# Antibody mutations against a copper chaperone

The target is the eukaryotic cytochrome c oxidase copper chaperone: MVEAEAPIAGVSNEISTKPAVDEQGNPLKPCCACPETRKLRDDCVLFNGEENCQTYIEAHRACLTSYGFIV

The starting antibody Fv: VH: EVQLVQSGAEVKKPGESLKISCKGSGYTFTSFWIGWVRQMPGKGLEWMGIIDPKYSDIRYSPSFQGQVTISADKSITTAYLQWSSLKASDTAMYYCARIPPITARGEEMLWGQGTLVTVSS VL: DIVMTQTPLSSPVTLGQPASISCRSSQSLDVSDDNSALSWLQQRPGQPPRLLIYEASSRASGVPDRFSGSGAGTDFTLKISRVEAEDVGVYYCMQDLQLPGTFGGGTKVEIK

Modelled complex:
């Protein structure tokens, strides 16, 4: 057993952290990483308010934490 | 006032189990990660792991993976660090710290007072 | 892992004179164009660590203005403009950008 985490939905239970690099090997910054989930979250918050966007907020958070960012 | 209060000092023998606590108060417990830091006698600080209590997302530093268990109980705003079988090399000061997410601008890290754990025969 | 390298290891300083501590990271700590996940901590003898500087340059609550932080990317500096007796202790830089979080090796500041 390499890892004994107690994850919440969407987090891998095994080696969960991906290298924080893009497809070309360039370092990712948290501001700019996960552009698809970020856009979905931002669009939802803009039109519906943050309190109505929990699913999108959690998806973007899960994407960022998959790279090891402390979000 | 915002504070982290840790459980008291422990004197244990090798092979015994131990669970120490870190109670946060005066802030929204689920808005911050809680981390555990070891300081061996005369040495620097080293991260052991962190937990996001909101999602129960637990991440260990590689050298501590499988060596300790980190957990939290949101209902009493308390984080825990736990050993199933202590070794003499676990003798150290253990701190908890409240860690703002990198997306939370302007929020400050806060440290507990420390828990001294002494493991000797 | 992001490696944090502090220099000097020891900084003996005449009372009232400035001190400067450098921290370099093995990769960028920038979160965005104007934010770096770099903190400076002070640990006085026998005490828990205390936050001095967060986000590279922001002074924490209750920290005197003689402490200042600067830098971005991989190079950061903590300055004490006039060292006082109460500033004796060990200073750490720390990154909390990504797991595992890491500390520098520490710089001991002492009065000579």
């Amino acid at each position: 057993m390499v890892e004994a985490e107690a994850p919440i939905a969407g987090v891998s239970n095994e080696i969960s952290t991906k290298p924080a690099v893009d497809e070309q090997g360039n370092p990712l910054k948290p501001c700019c990483a996960c552009p698809e989930t970020r856009k979905l979250r931002d669009d939802c918050v803009l039109f519906n308010g943050e309190e109505n966007c929990q699913t999108y907020i959690e998806a973007h958070r899960a994407c960022l934490t998959s790279y090891g960012f402390i979000v | 006032e915002v504070q982290l209060v840790q459980s008291g000092a422990e004197v244990k023998k090798p092979g015994e189990s131990l669970k120490i606590s870190c109670k946060g108060s005066g802030y929204t417990f689920t808005s911050f990660w809680i981390g555990w830091v070891r300081q061996m006698p005369g040495k620097g600080l080293e991260w052991m792991g962190i937990i996001d209590p909101k999602y129960s997302d637990i991440r260990y530093s590689p050298s501590f993976q499988g060596q300790v268990t980190i957990s939290a109980d949101k209902s009493i705003t308390t984080a825990y660090l736990q050993w199933s079988s202590l070794k003499a090399s676990d003798t150290a000061m253990y701190y908890c710290a409240r860690i703002p997410p990198i997306t939370a601008r302007g929020e400050e890290m806060l440290w507990g007072q420390g828990t001294l754990v002494t493991v000797s025969s | 892992d992001i490696v944090m390298t502090q220099t000097p290891l020891s900084s003996p300083v005449t009372l009232g004179q400035p001190a400067s501590i450098s921290c370099r990271s093995s990769q960028s700590l920038d979160v965005s164009d104007d934010n770096s996940a770099l903190s400076w901590l002070q640990q006085r003898p026998g005490q828990p660590p205390r936050l001095l500087i967060y986000e590279a340059s922001s002074r924490a609550s209750g920290v005197p203005d003689r402490f200042s932080g600067s830098g971005a990317g991989t190079d950061f500096t903590l300055k004490i403009s006039r060292v006082e007796a109460e500033d004796v202790g060990v200073y750490y830089c720390m990154q909390d950008l990504q797991l595992p979080g890491t500390f520098g090796g520490g710089t001991k500041v002492e009065i000579k």

All structures and binding outcomes here are computed, not measured. HC and LC mark the antibody's heavy and light chains, each numbered sequentially; other residues are the target's.

## 1. HC W33F

Q: HC Trp33, in CDR-H1, rests against target Ile70 and Val71. Does W33F give better predicted affinity than the parent sequence, the best design so far?

A: No, about equal, so the parent stays. The pose shifts and HC Asp57 meets Ile15. Phenylalanine keeps both hydrophobic contacts, suggesting that a smaller ring suffices.

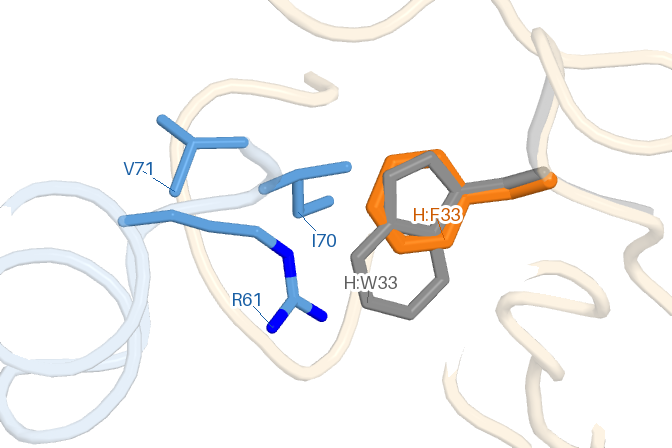
HC W33F (old side chain gray, new orange) with target Arg61, Ile70 and Val71 (blue). Here and below, any dashes link polar atoms that lie close in one sampled model; some don't hold up in repeat predictions, and the text doesn't count them.

## 2. HC R59N with LC D30Q

Q: HC Arg59, in CDR-H2, hydrogen-bonds to the Thr65 backbone, while LC Asp30, in CDR-L1, grazes Lys29 and Pro30. By your best estimate, do these mutations strengthen, weaken or preserve binding?

A: They weaken it greatly, by this estimate. No reliable pose emerges. Asparagine may be too short to reach Thr65, though the pair leaves the cause open.

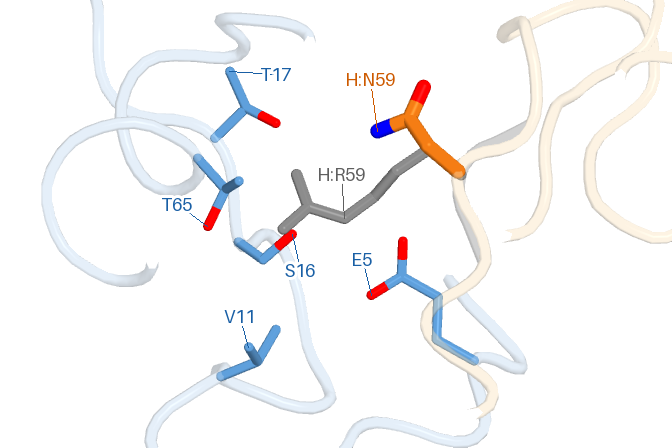
HC R59N overlaid on the parent pose, with target Glu5, Val11, Ser16, Thr17 and Thr65.

## 3. HC E108Q with LC V31P

Q: HC Glu108, in CDR-H3, has no lasting target contact. LC Val31, in CDR-L1, touches Pro30 and shares a backbone hydrogen bond with Cys31. Would swapping the parent sequence for this variant improve our hit?

A: No, it is a predicted setback, with no dependable pose. Proline lacks an amide hydrogen and restricts the backbone, which could disturb the pairing with Cys31.

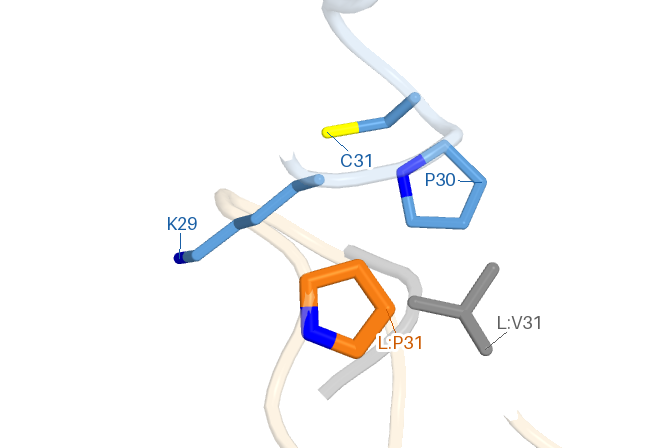
LC V31P overlaid on the parent pose, with target Lys29, Pro30 and Cys31.

## 4. HC R59L

Q: HC Arg59 donates a hydrogen bond to the Thr65 backbone. Is R59L alone neutral for binding?

A: No, it is modelled as highly detrimental, and the binding geometry is unresolved. Leucine's side chain cannot donate that bond, so arginine's long polar reach probably matters.

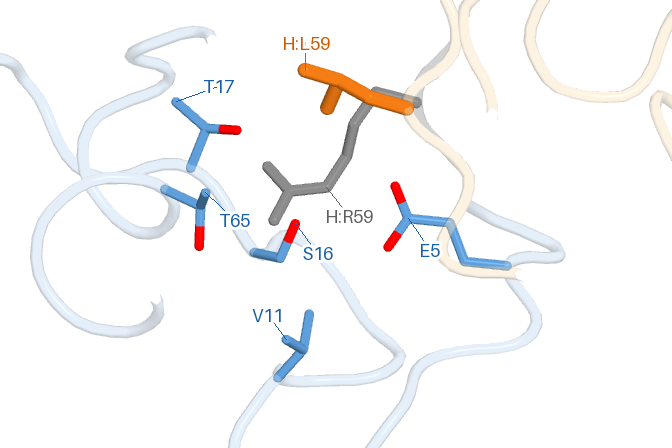
HC R59L overlaid on the parent pose, with target Glu5, Val11, Ser16, Thr17 and Thr65.

## 5. LC Q98H

Q: LC Gln98, in CDR-L3, lies against Gly68 and Phe69. Is Q98H likely to reinforce the interaction?

A: No, it is predicted to undermine it. The complex is too uncertain to show why, but a rigid, polar ring may fit this surface less well than a flexible side chain.

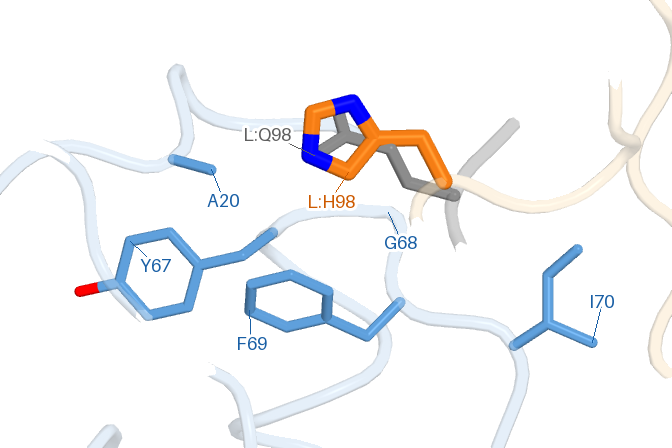
LC Q98H overlaid on the parent pose, with target Ala20 and Tyr67 through Ile70.

## 6. HC Y55L with LC S32M

Q: HC Tyr55, in CDR-H2, leans on helical Glu58 and Arg61, and LC Ser32, in CDR-L1, touches Cys31. Could you say whether these mutations favor binding?

A: They are computed to be unfavorable, with no trustworthy pose. Losing the flat ring against the helix or adding bulk beside Cys31 could each be responsible.

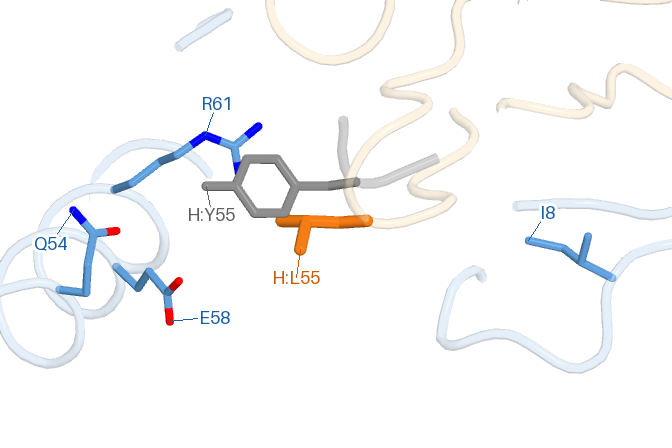
HC Y55L with target Ile8, Gln54, Glu58 and Arg61.

## 7. HC I102W

Q: HC Ile102, in CDR-H3, nestles among Pro30, Ile70 and Val71, its backbone hydrogen-bonded to that of Ile70. Does I102W give better affinity than the parent sequence?

A: No, far poorer predicted affinity, and no convincing placement. Tryptophan is probably too large for this niche and may force the paired backbones apart.

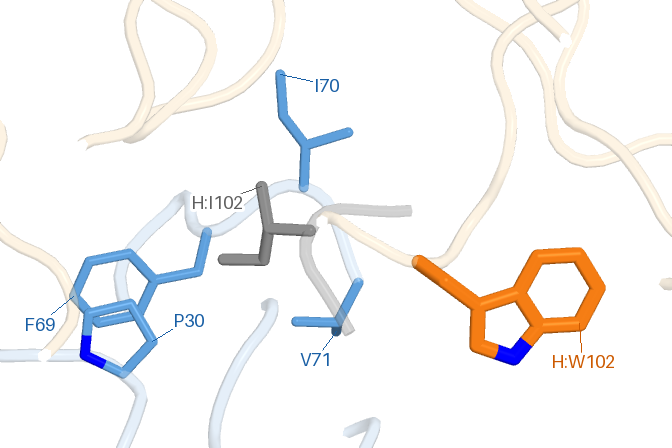
HC I102W overlaid on the parent pose, with target Pro30, Phe69, Ile70 and Val71.

## 8. LC V31P

Q: LC Val31 contacts Pro30 and pairs with the Cys31 backbone. Would you estimate that V31P alone strengthens, weakens or preserves binding?

A: It weakens predicted binding and leaves the pose uncertain. Proline could therefore account for variant 3's loss by itself, plausibly by disrupting the backbone pairing.

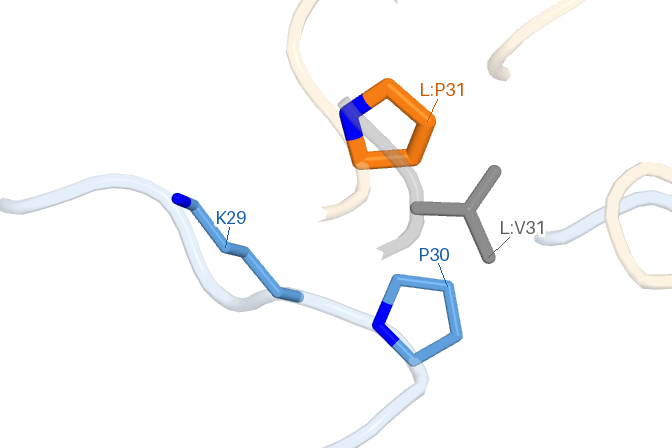
LC V31P with target Lys29 and Pro30.

## 9. HC I50L/Y55K with LC V31M

Q: HC Ile50, in CDR-H2, touches Ile70; HC Tyr55 meets Glu58 and Arg61; LC Val31 engages Pro30 and Cys31. Would adopting this variant improve our hit?

A: No, the model indicates a setback and offers no firm pose. Lysine may repel Arg61, or the reshaped hydrophobic side chains may fit poorly.

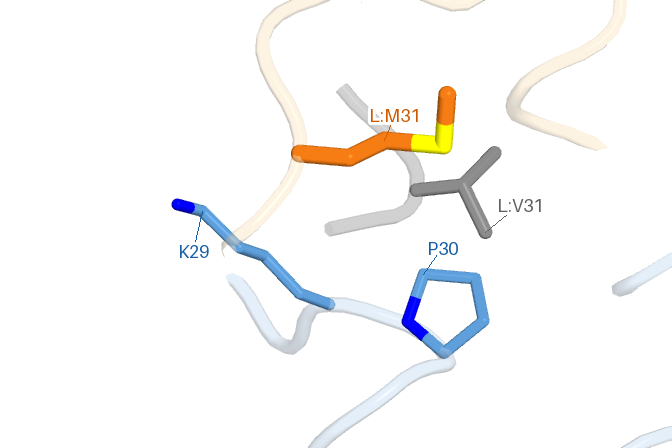
LC V31M overlaid on the parent pose, with target Lys29 and Pro30.

## 10. HC D52E/I58F with LC L97V

Q: In CDR-H2, HC Asp52 forms a salt bridge with Arg61, while HC Ile58 has no consistent contact. LC Leu97, in CDR-L3, touches Pro30 and Phe69 and pairs with the Ile70 backbone. Are these mutations neutral?

A: No, they are predicted to be very detrimental, with no clear pose. The longer glutamate might misplace the charge, and the shorter valine might leave a gap, but no mutation is isolated.

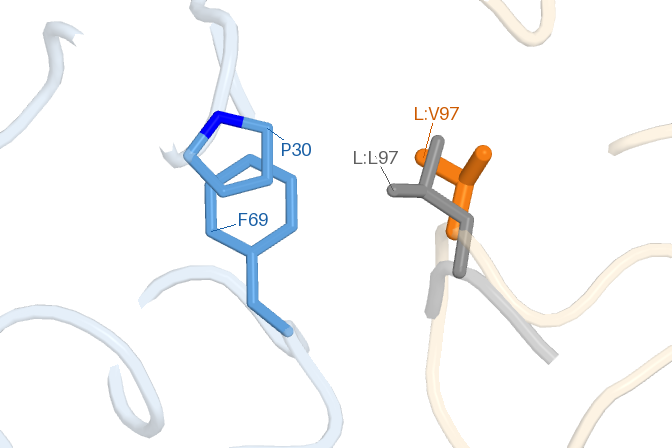
LC L97V overlaid on the parent pose, with target Pro30 and Phe69.

## 11. HC W33L with LC S32D/D96S

Q: HC Trp33 contacts Ile70 and Val71, LC Ser32 contacts Cys31, and LC Asp96, in CDR-L3, brushes Ile70. Are these mutations likely to reinforce the interaction?

A: Yes, reinforcement is predicted, and this becomes the parent sequence. HC Leu33 keeps only Ile70, while both LC positions retain their contacts. The pose shifts: HC Asp57 meets Ile15, and HC Ile58 forms backbone hydrogen bonds with Asn13 and Ile15. Those bonds may help, as may removing a charge near hydrophobic Ile70, but no single mutation can take the credit.

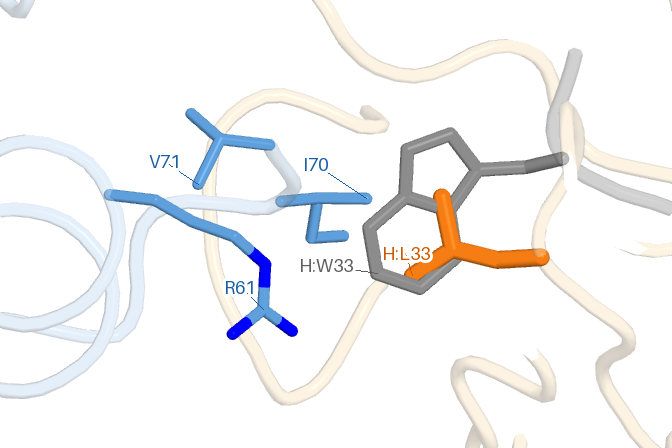
HC W33L with target Arg61, Ile70 and Val71.

## 12. LC Q98L

Q: In the current parent, LC Gln98 touches Phe69. Could you say whether Q98L is favorable for binding?

A: Yes, it is computed to be favorable and is carried forward. Leucine contacts Ala20 and Gly68 as well as Phe69. This nonpolar patch seems to suit an aliphatic side chain better than glutamine or histidine.

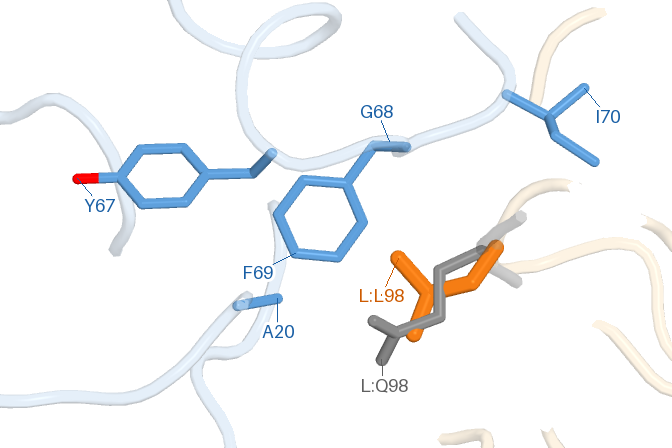
LC Q98L with target Ala20 and Tyr67 through Ile70.

## 13. HC Y55F/P101Y/I102L

Q: HC Tyr55 meets Glu58 and Arg61. In CDR-H3, HC Pro101 touches Val71, and HC Ile102 touches Pro30, Ile70 and Val71. Does this variant have better affinity than the parent sequence?

A: No, its predicted affinity is much poorer. HC Leu102 loses Pro30, but the other contacts persist, including its backbone bond to Ile70. So small a change hardly explains the drop; replacing proline may also loosen the loop.

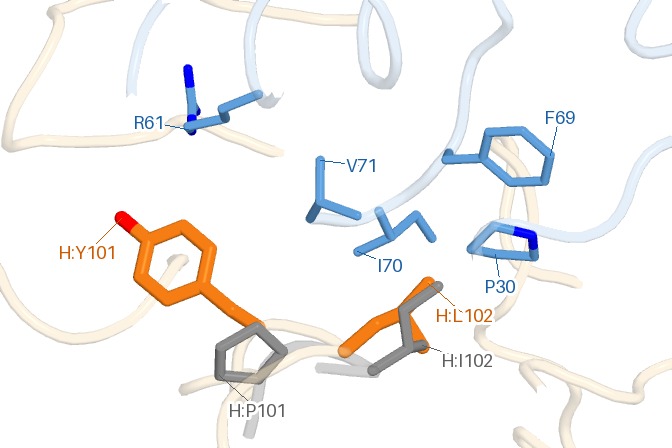
HC P101Y/I102L with target Pro30, Arg61, Phe69, Ile70 and Val71.

## 14. HC L33W with LC L99A

Q: HC Leu33 touches Ile70, and LC Leu99, in CDR-L3, shares a backbone hydrogen bond with Gly68. What is your estimate: stronger, weaker or unchanged binding?

A: Stronger, by this prediction, so both mutations enter the parent sequence. The restored tryptophan keeps Ile70 and hydrogen-bonds to the Val71 backbone, which leucine's side chain cannot do. LC Ala99 retains the Gly68 bond and touches Ile70. A close approach between positive HC Arg59 and target Arg61 also disappears. Any of these may contribute.

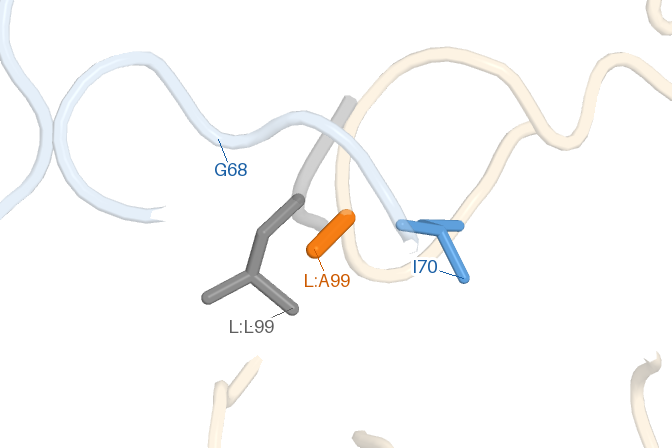
LC L99A with target Gly68 and Ile70.

## 15. HC I50R/P101V with LC G101A

Q: HC Ile50 contacts Ile70, HC Pro101 contacts Val71, and LC Gly101, in CDR-L3, skims Ile70. Would switching to this variant improve our hit?

A: No, it is a large predicted setback. The pose shifts and HC Arg50 makes no stable contact. HC Trp33 and HC Arg59 lose their hydrogen bonds, and LC Ala99 loses Ile70. HC Val101 adds Ile70 and HC Thr103 gains Val71, while LC Ala101 stays marginal. A bulky, charged residue beside Ile70 is a plausible cause, though proline is lost too.

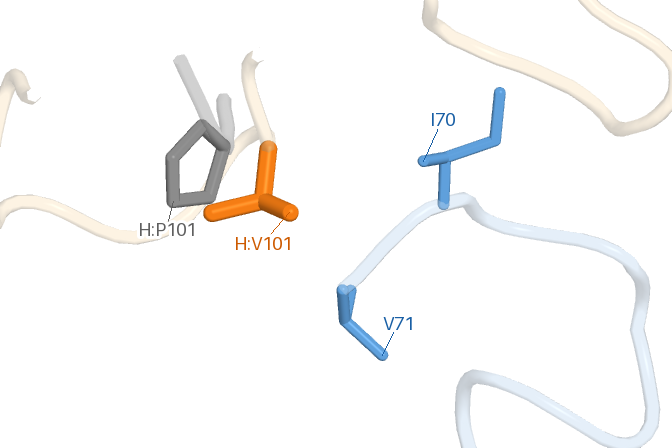
HC P101V with target Ile70 and Val71.

## 16. HC R59L with LC A99D

Q: HC Arg59 bonds to the Thr65 backbone, while LC Ala99 pairs with Gly68 and touches Ile70. Is this combination neutral for binding?

A: No, it is modelled as severely detrimental, without a credible pose. HC R59L was already very damaging alone; a charge beside Ile70 may add to the harm.

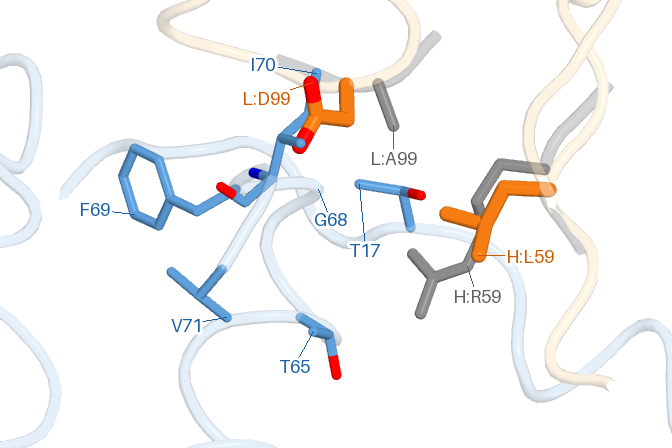
HC R59L and LC A99D overlaid on the parent pose, with target Thr17, Thr65 and Gly68 through Val71.

## What this target wants

The best design overall is variant 14: VH: EVQLVQSGAEVKKPGESLKISCKGSGYTFTSFWIGWVRQMPGKGLEWMGIIDPKYSDIRYSPSFQGQVTISADKSITTAYLQWSSLKASDTAMYYCARIPPITARGEEMLWGQGTLVTVSS VL: DIVMTQTPLSSPVTLGQPASISCRSSQSLDVDDDNSALSWLQQRPGQPPRLLIYEASSRASGVPDRFSGSGAGTDFTLKISRVEAEDVGVYYCMQSLLAPGTFGGGTKVEIK

It differs from the start by LC S32D/D96S/Q98L/L99A and is predicted to bind far better, with moderate confidence in the interface.

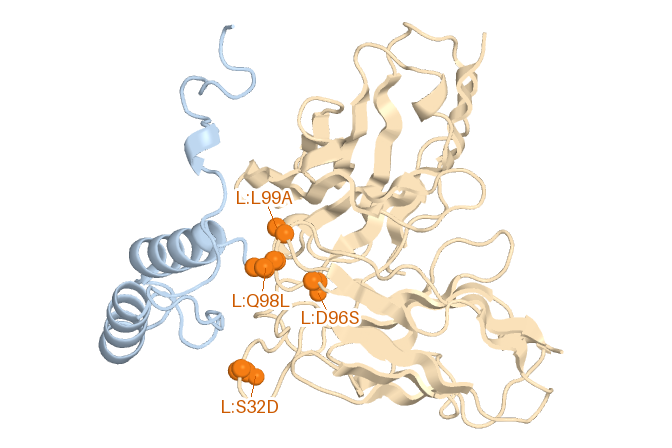
The final complex, with the target pale blue, the binder pale orange and side chains changed from the start as orange spheres.

The predictions favor a close hydrophobic fit around target Pro30 and the Gly68 to Val71 loop. HC Ile50, HC Pro101, HC Ile102 and LC Leu97 supply much of it, and LC 98 does better with leucine than with glutamine or histidine. Alanine suffices at LC 99. HC 33 tolerates several hydrophobic residues, with tryptophan offering an added hydrogen bond. Backbone bonds from HC Ile102, LC Val31, LC Leu97 and LC Ala99 hold the target's loops.

Polar contacts complete the modelled site. HC Asp52 and HC Asp57 form salt bridges with Arg61 beside the ring of HC Tyr55, LC Asp33 pairs with Lys29, and HC Arg59 reaches the Thr65 backbone.

The predictions argue against replacing HC Arg59, placing proline at LC 31 or crowding HC 102 with tryptophan. Combined mutations suggest, less firmly, avoiding charges beside Ile70 and keeping HC Pro101.